# Shaping a helical minibinder against FliE

The target is FliE, a flagellar hook-basal body protein from Pseudomonadota: MSSVDSLDSLMTQLRALADQAQGVKVPEKSPSGPDSFANTLKGMVDSVNNQQSQANTLQSDFAGGDKSVSLSQVMVASQKADLSFQTMLQVRNKLVSAYQDIMNIQA

The starting binder has 73 residues and three helices: SPFAERFKKLLRKVLALPPDDREDLIRVIGILNTLIAELIQSGKESGDGSEEMRVAIRKLIEVQEVYIEKLQQ

A model of the two together, with the target as the first chain:
Amino acid sequence: MSSVDSLDSLMTQLRALADQAQGVKVPEKSPSGPDSFANTLKGMVDSVNNQQSQANTLQSDFAGGDKSVSLSQVMVASQKADLSFQTMLQVRNKLVSAYQDIMNIQA
Amino acid sequence: SPFAERFKKLLRKVLALPPDDREDLIRVIGILNTLIAELIQSGKESGDGSEEMRVAIRKLIEVQEVYIEKLQQ
């Protein structure tokens, strides 16, 4: 496929995202496919969202009086979720920086 | 060009999404991260460094930075 065809595919994905946010809710299962860099990054996004949801659940249980949940557990879960997000941002920043370095040489 | 106009319209729809909570912001940032990585990789494999491709990648990075800044406030 040419790079133009790949871009059209990615634009379709972006449009689907916009449609979902406007109230069209479609449950998505991750499609089976070969491992790729993009699939690895998608997995990191899913992990961050899962950890954030877990931290939110612990916070809600603690606030609701669940004696099996301590404030320390809530704080640790929140810190894990934040660390996972910061790690994902570090990978993104390295990718963007490498791309911009290449573009600066060619300009 | 027709591609650049379609891309700009799609970006406007993404930027019009209400930034409601942390989970939605993280989700959008992550999806944009995946799209940026795929565009860059596709350009490397085909050797296509067209100006429209570069503009698309730069705009996705700019949109993503808006959402990242929102989370860091």
């Amino acid at each position: 496929m040419s790079s133009v065809d790949s871009l059209d595919s990615l634009m379709t994905q972006l449009r689907a995202l916009a449609d979902q946010a406007q109230g069209v809710k479609v449950p998505e299962k991750s499609p089976s496919g070969p491992d790729s860099f993009a699939n690895t990054l998608k997995g990191m996004v899913d992990s961050v969202n899962n950890q954030q949801s877990q931290a939110n659940t612990l916070q809600s249980d603690f606030a609701g009086g669940d004696k099996s949940v301590s404030l320390s557990q809530v704080m640790v879960a929140s810190q894990k979720a934040d660390l996972s997000f910061q790690t994902m941002l570090q990978v993104r920043n390295k990718l963007v920086s490498a791309y911009q370095d290449i573009m600066n040489i060619q300009a | 060009s027709p591609f650049a106009e379609r891309f700009k319209k799609l970006l406007r729809k993404v930027l019009a999404l209400p930034p409601d909570d942390r989970e939605d912001l993280i989700r959008v940032i992550g999806i944009l991260n995946t799209l940026i990585a795929e565009l860059i990789q596709s350009g490397k494999e085909s050797g296509d460094g067209s100006e429209e491709m570069r503009v698309a990648i730069r705009k996705l990075i700019e949109v993503q930075e808006v959402y990242i800044e929102k989370l860091q406030q």

The site is mostly helical. It includes an N-terminal stretch of FliE rich in leucines, a middle segment running from S36 to N56, and a C-terminal helix where R92 sits among hydrophobic residues such as F85, L89, V96 and Y99. Every structure and outcome here was computed, with designs judged at their predicted interface, and none was measured. Each variant was made from the running best and compared with it.

## The middle segment and the C-terminal helix

The first swap was Q41E, in the binder's second helix, and predicted binding was stronger. The starting design had no reliable placement on FliE, whereas this variant settled with E41 against the target's F37. That spot lies near the start of a target helix, where exposed backbone NH groups can welcome a carboxylate, which may explain the gain. E41 was carried forward.

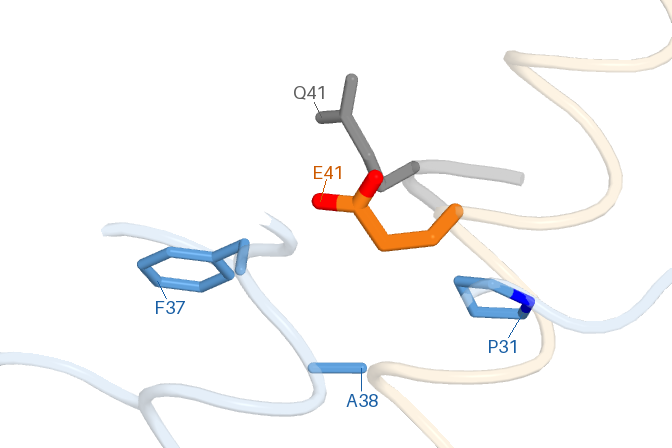
Q41E near target P31, F37 and A38, with the old binder laid onto the new pose; in the close-ups, old side chains are gray, new ones orange and target residues blue. Dashes in these pictures mark polar contacts in a single prediction; some don't hold up in repeat predictions, and the text doesn't count them.

R54I and L71F came together in the third helix, and the pair made a poorer predicted binder. Binder R54 had rested on target M103, and binder L71 on target F85. With a shorter, branched residue at one end of the helix and a bulkier ring at the other, the complex no longer had a well-defined arrangement. Either swap could have been responsible, and neither was kept.

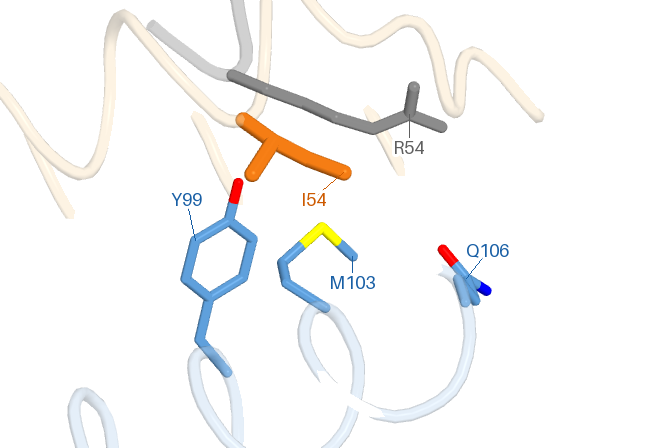
R54I near target Y99, M103 and Q106, with the variant laid onto the earlier design's pose.

With Q64K, also in the third helix, predicted affinity was far lower. The glutamine had lain against target R92 and made a hydrogen bond to it, but the lysine variant could not be placed with any certainty. A likely reason is that it put one positive charge right beside another.

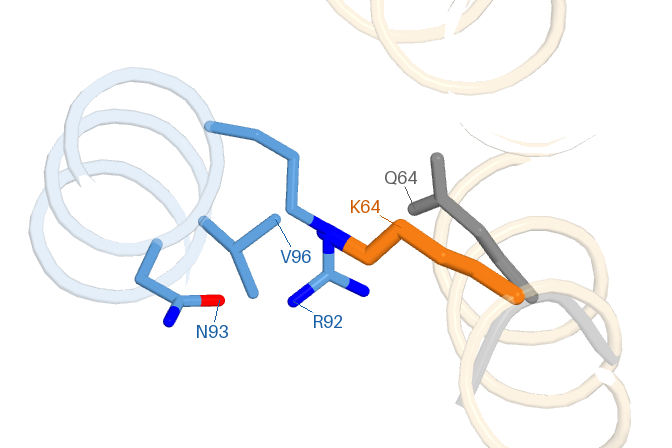
Q64K near target R92, N93 and V96, with the variant laid onto the earlier design's pose.

T34I, in the second helix, was predicted to stabilize the complex. The threonine had only grazed target K42, while the isoleucine packed against both K42 and V45. Elsewhere, binder D24 picked up a contact with target V4. Isoleucine keeps threonine's branched shape but is larger and wholly nonpolar, so it probably suited the valine and the hydrocarbon stem of the lysine. This became the running best.

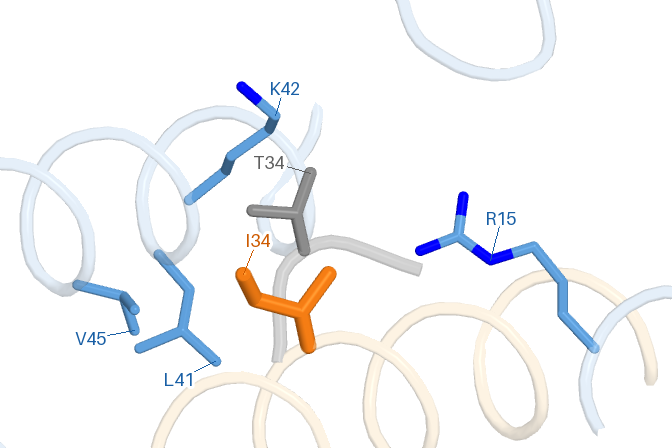
T34I among target R15, L41, K42 and V45.

## The N-terminal stretch and its neighbors

R27A, earlier in the same helix, made predicted binding much weaker. The arginine had packed on target V4 and formed a salt bridge with target D8, and alanine made no lasting contact. The losses spread, as binder V14, D24 and S42 let go of target L7, V4 and Q22, respectively. This suggested that the arginine helped hold FliE's N-terminal stretch against the binder.

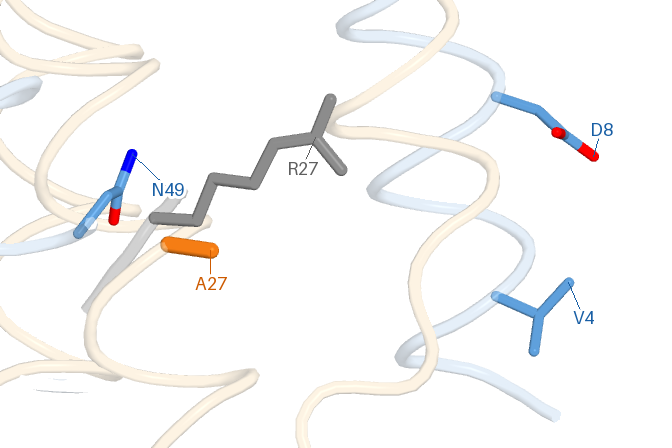
R27A near target V4, D8 and N49.

One turn away, E23Q was predicted to be neutral. Glutamine preserved the hydrogen bond to target N56, though it gave up the packing on target Q52. Binder R27 also lost its contact with target V4, and binder S42 and M53 lost theirs with target Q22. An amide can hydrogen-bond to asparagine much as a carboxylate can, so the charge seemed dispensable. The running best kept E23.

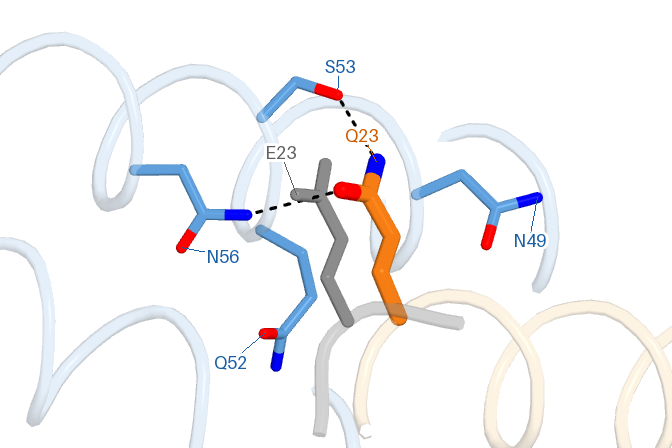
E23Q beside target N49, Q52, S53 and N56.

R27M was predicted to be strongly deleterious, and the binder no longer found a dependable position. Methionine offers a long, flexible chain that might have packed on target V4, but it cannot form a salt bridge with target D8. Taken with the alanine result, this pointed to arginine's charged tip as the important feature.

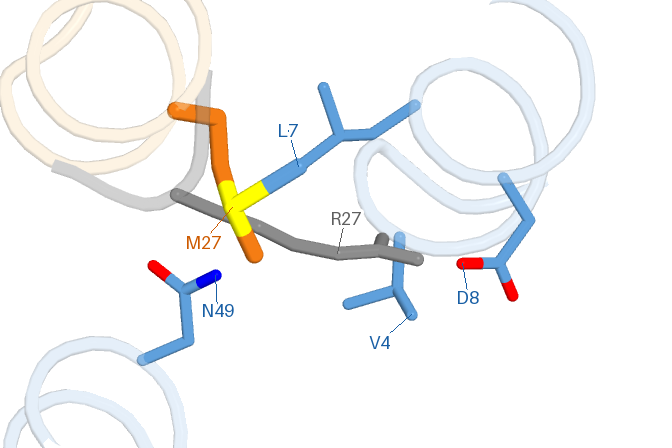
R27M near target V4, L7, D8 and N49.

In the first helix, R6F gave a much poorer predicted binder. The arginine had lain along target L17, while the phenylalanine found no stable partner. The binder shifted, pulling its F3 away from target L17 and A21 and its F7 away from target L14. A more hydrophobic residue beside a leucine might look attractive, but the rigid ring apparently could not stand in for arginine's flexible stem.

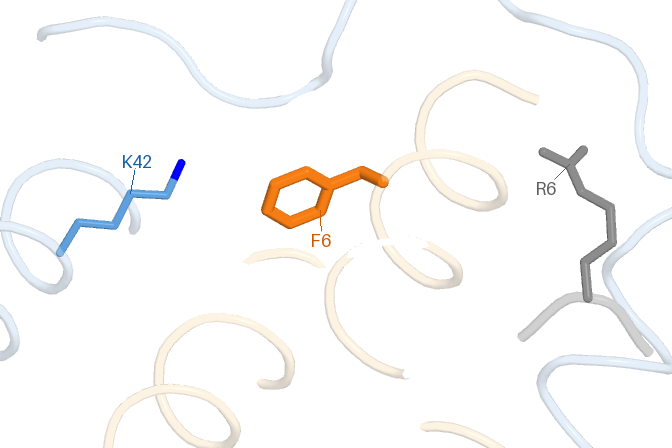
R6F with target K42, the old binder laid onto the new pose.

## Around the target's R92 and L7

E65Y, in the third helix, lowered predicted affinity. The glutamate had formed a salt bridge with target R92, which the tyrosine merely brushed. Binder I61 gained a backbone hydrogen bond to that arginine, but this apparently did not make up for the lost charge pair.

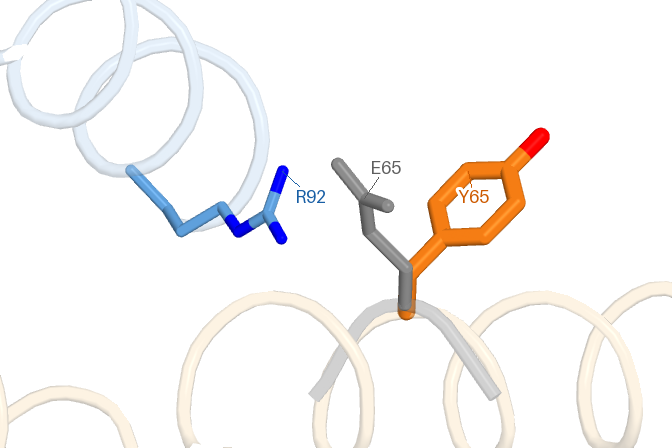
E65Y beside target R92.

V28K, in the second helix, was predicted to destabilize the complex. Lysine still packed on target L7, as valine had, but binder V14 lost target M11 and binder D24 lost target V4. The likely cost was a charged group in a hydrophobic patch, loosening the packing around it.

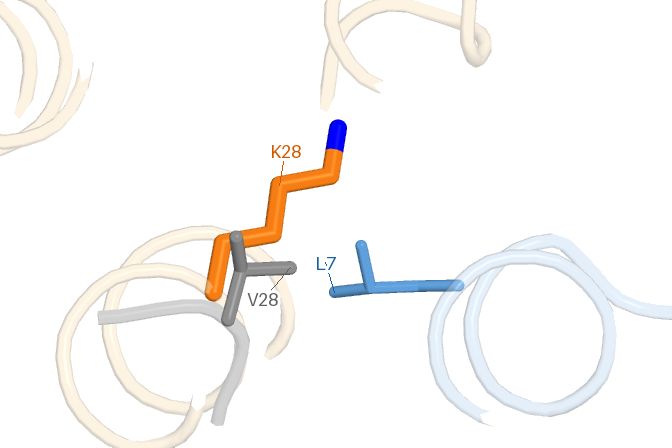
V28K beside target L7.

The neighboring swaps I40M and E41D together left predicted binding essentially unchanged. Binder I40 had packed on target L95 and Y99, and methionine kept Y99 while trading L95 for F37 and V96. Like the glutamate in the running best, D41 made hydrogen bonds to the backbone of target F37 and A38, and its packing moved from A38 toward S36. Binder Q64 lost its packing on target R92.

Both swaps preserved the general chemistry, hydrophobic at 40 and acidic at 41, although opposing effects could have canceled. Neither was carried forward.

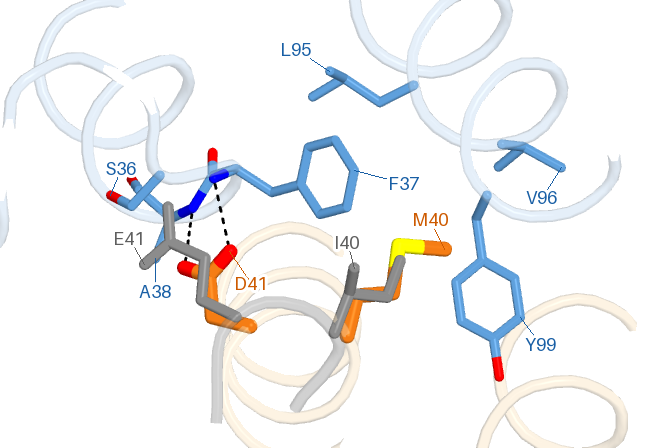
I40M and E41D among target S36, F37, A38, L95, V96 and Y99.

Q64S was predicted to be beneficial. Serine kept the hydrogen bond to target R92 without glutamine's packing against it. Binder N33 gained its own hydrogen bond to R92 while leaving target L41, and binder F7 reached target A18. Binder D24 and R27 both lost their packing on target V4.

Set beside the lysine result, this suggested that position 64 suits a small, uncharged polar group, perhaps because it leaves R92 room to meet other partners. The running best now carried S64.

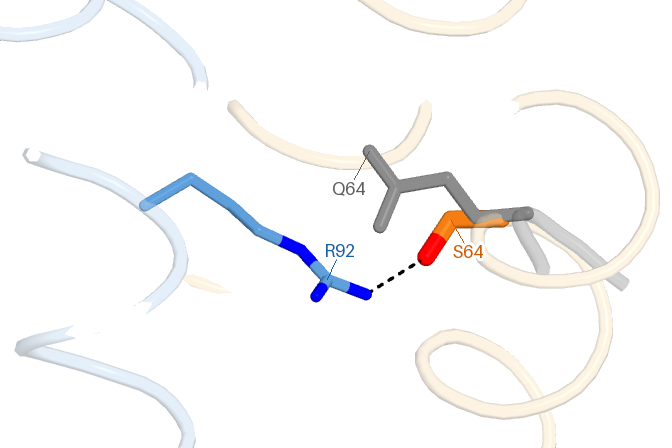
Q64S beside target R92.

N33T, in the second helix, made no appreciable difference to predicted affinity. The asparagine's hydrogen bond to target R92 disappeared, but threonine packed on target L41, M88 and R92. Binder A37, E45 and I68 gained contacts, while binder F7 and P19 each lost one. Added packing may have offset the missing polar interaction, and N33 stayed.

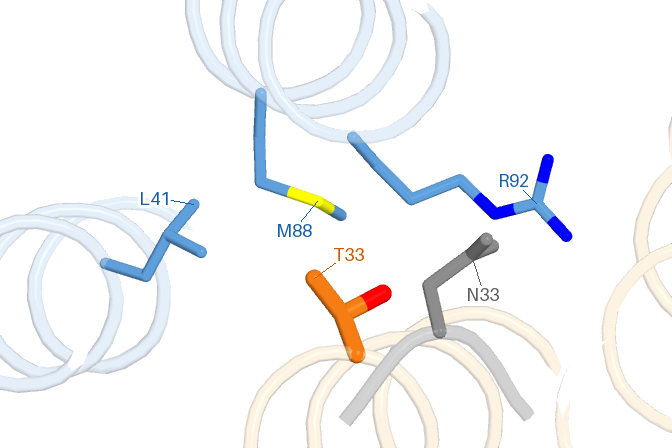
N33T among target L41, M88 and R92.

## The flanks of the interface

D20E, in the loop after the first helix, was combined with L71F, and predicted binding was far weaker. Binder D20 had been only at the fringe of target S3 and V4, while binder L71 had packed on target F85. The variant had no convincing bound arrangement. Both variants containing L71F had lost their placement, which cast suspicion on the larger ring, but that swap was never tested alone.

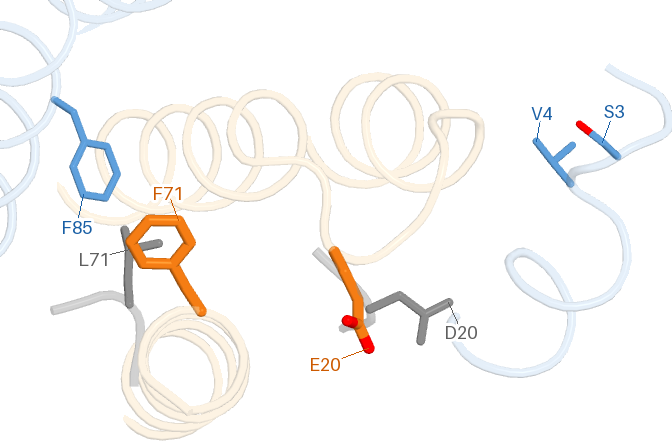
D20E and L71F with target S3, V4 and F85.

F7I in the first helix and I68E in the third together produced a better predicted binder. At position 7, isoleucine kept the contact with target L17 and gave up the one with A18. At position 68, glutamate still packed on target L89 and added a salt bridge to R92, while binder E65 lost its bridge to that arginine. Binder E41 also gained a hydrogen bond to target S36.

Glutamate may suit position 68 because its stem can lie on a leucine while its tip reaches a positive charge. The gain could not be assigned to either swap alone, and both entered the running best.

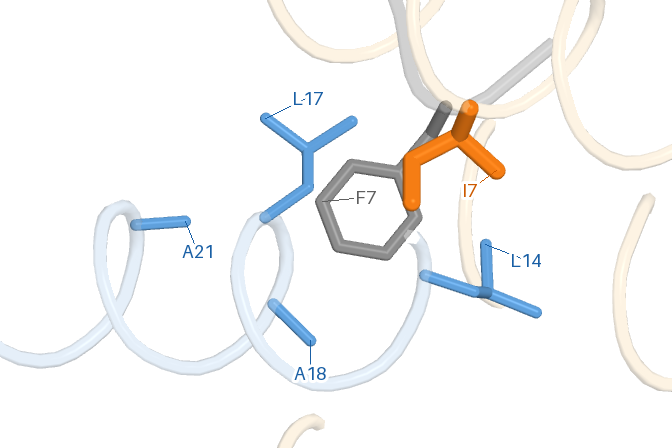
F7I beside target L14, L17, A18 and A21.

V28K paired with R58D, in the third helix, was predicted to be deleterious. Binder V28 had been packing on target L7 and M11, and the lysine held neither. Binder R58 had lacked a regular partner, and the aspartate only skimmed target Y99. The binder moved, with its I7 sliding from target L17 to L14, its P19 leaving target L7 and its I31 leaving target R15. The result fitted the earlier predicted penalty for V28K alone, though the share due to R58D remained unknown.

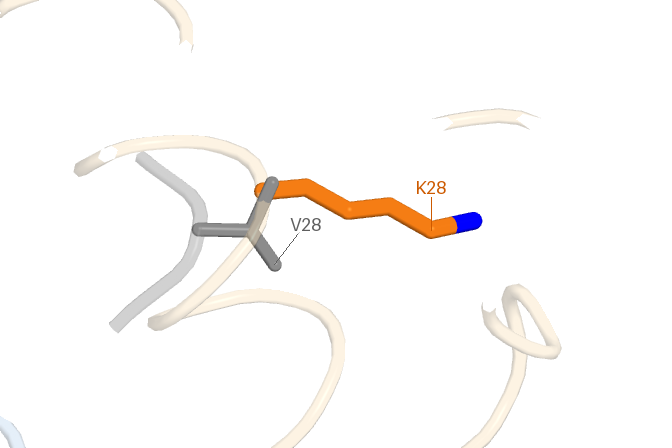
V28K with the old binder laid onto the new pose, where no target residue is close enough to be drawn.

For I29V, in the second helix, predicted binding was about the same. Valine packed on target F85 as isoleucine had, and binder E41 lost its hydrogen bond to target S36. The contact with the ring apparently did not need the extra carbon. I29 was retained.

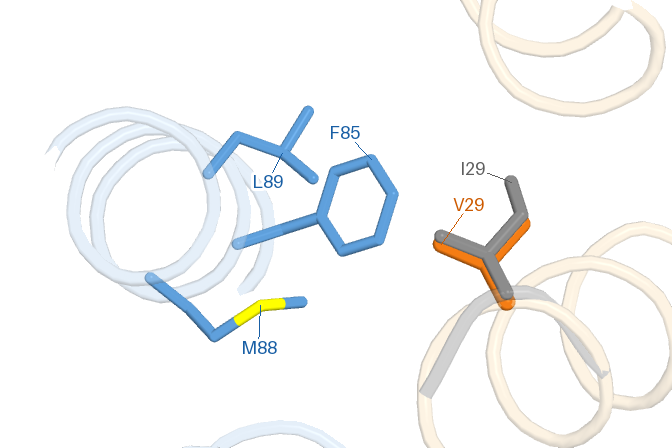
I29V beside target F85, M88 and L89.

## What FliE asks of a binder

The best design overall carried F7I, T34I, Q41E, Q64S and I68E. It was a far better predicted binder than the start, with a confidently modelled interface.

Its sequence is: SPFAERIKKLLRKVLALPPDDREDLIRVIGILNILIAELIESGKESGDGSEEMRVAIRKLIEVSEVYEEKLQQ

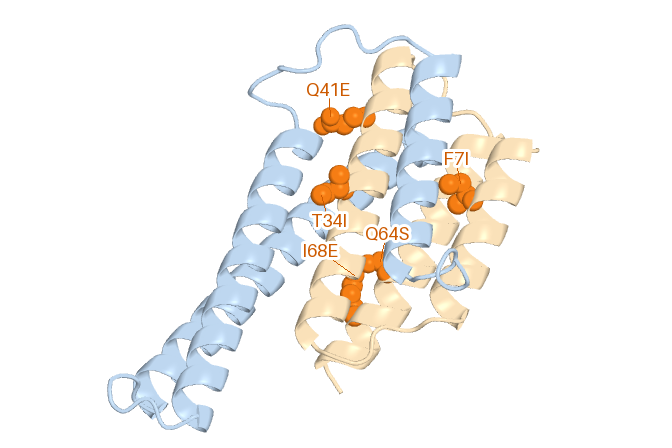
The whole final complex, with the target pale blue, the binder pale orange and the side chains that differ from the start as orange spheres.

The predictions favor a broad hydrophobic surface. Binder F3, I7, L10, V14, V28, I31 and L35 cover the N-terminal stretch around target L7, M11, L14 and L17, and binder I34 meets target K42 and V45. Along the target's C-terminal helix, binder I26, I29 and L71 sit on F85, while binder I40, I57 and I61 cover the patch formed by L95, V96 and Y99.

They also favor a few well-placed polar groups. An acid at binder position 41 meets the backbone of target F37 and A38. Target R92 is best served by a nearby glutamate, at binder position 65 or 68, and a small polar residue at 64. Arginine is favored at binder position 6, against target L17, and at 27, where it paired with target D8 in earlier models, although that pairing was not a steady feature of the final one. Conservative swaps at binder positions 23, 29 and 33 appear to be tolerated.

The predictions argue against a positive charge beside target R92, a lysine in the hydrophobic patch at binder position 28, and a nonpolar replacement for binder R27. They also disfavor phenylalanine at binder position 6, tyrosine at 65 and, less certainly, phenylalanine at 71.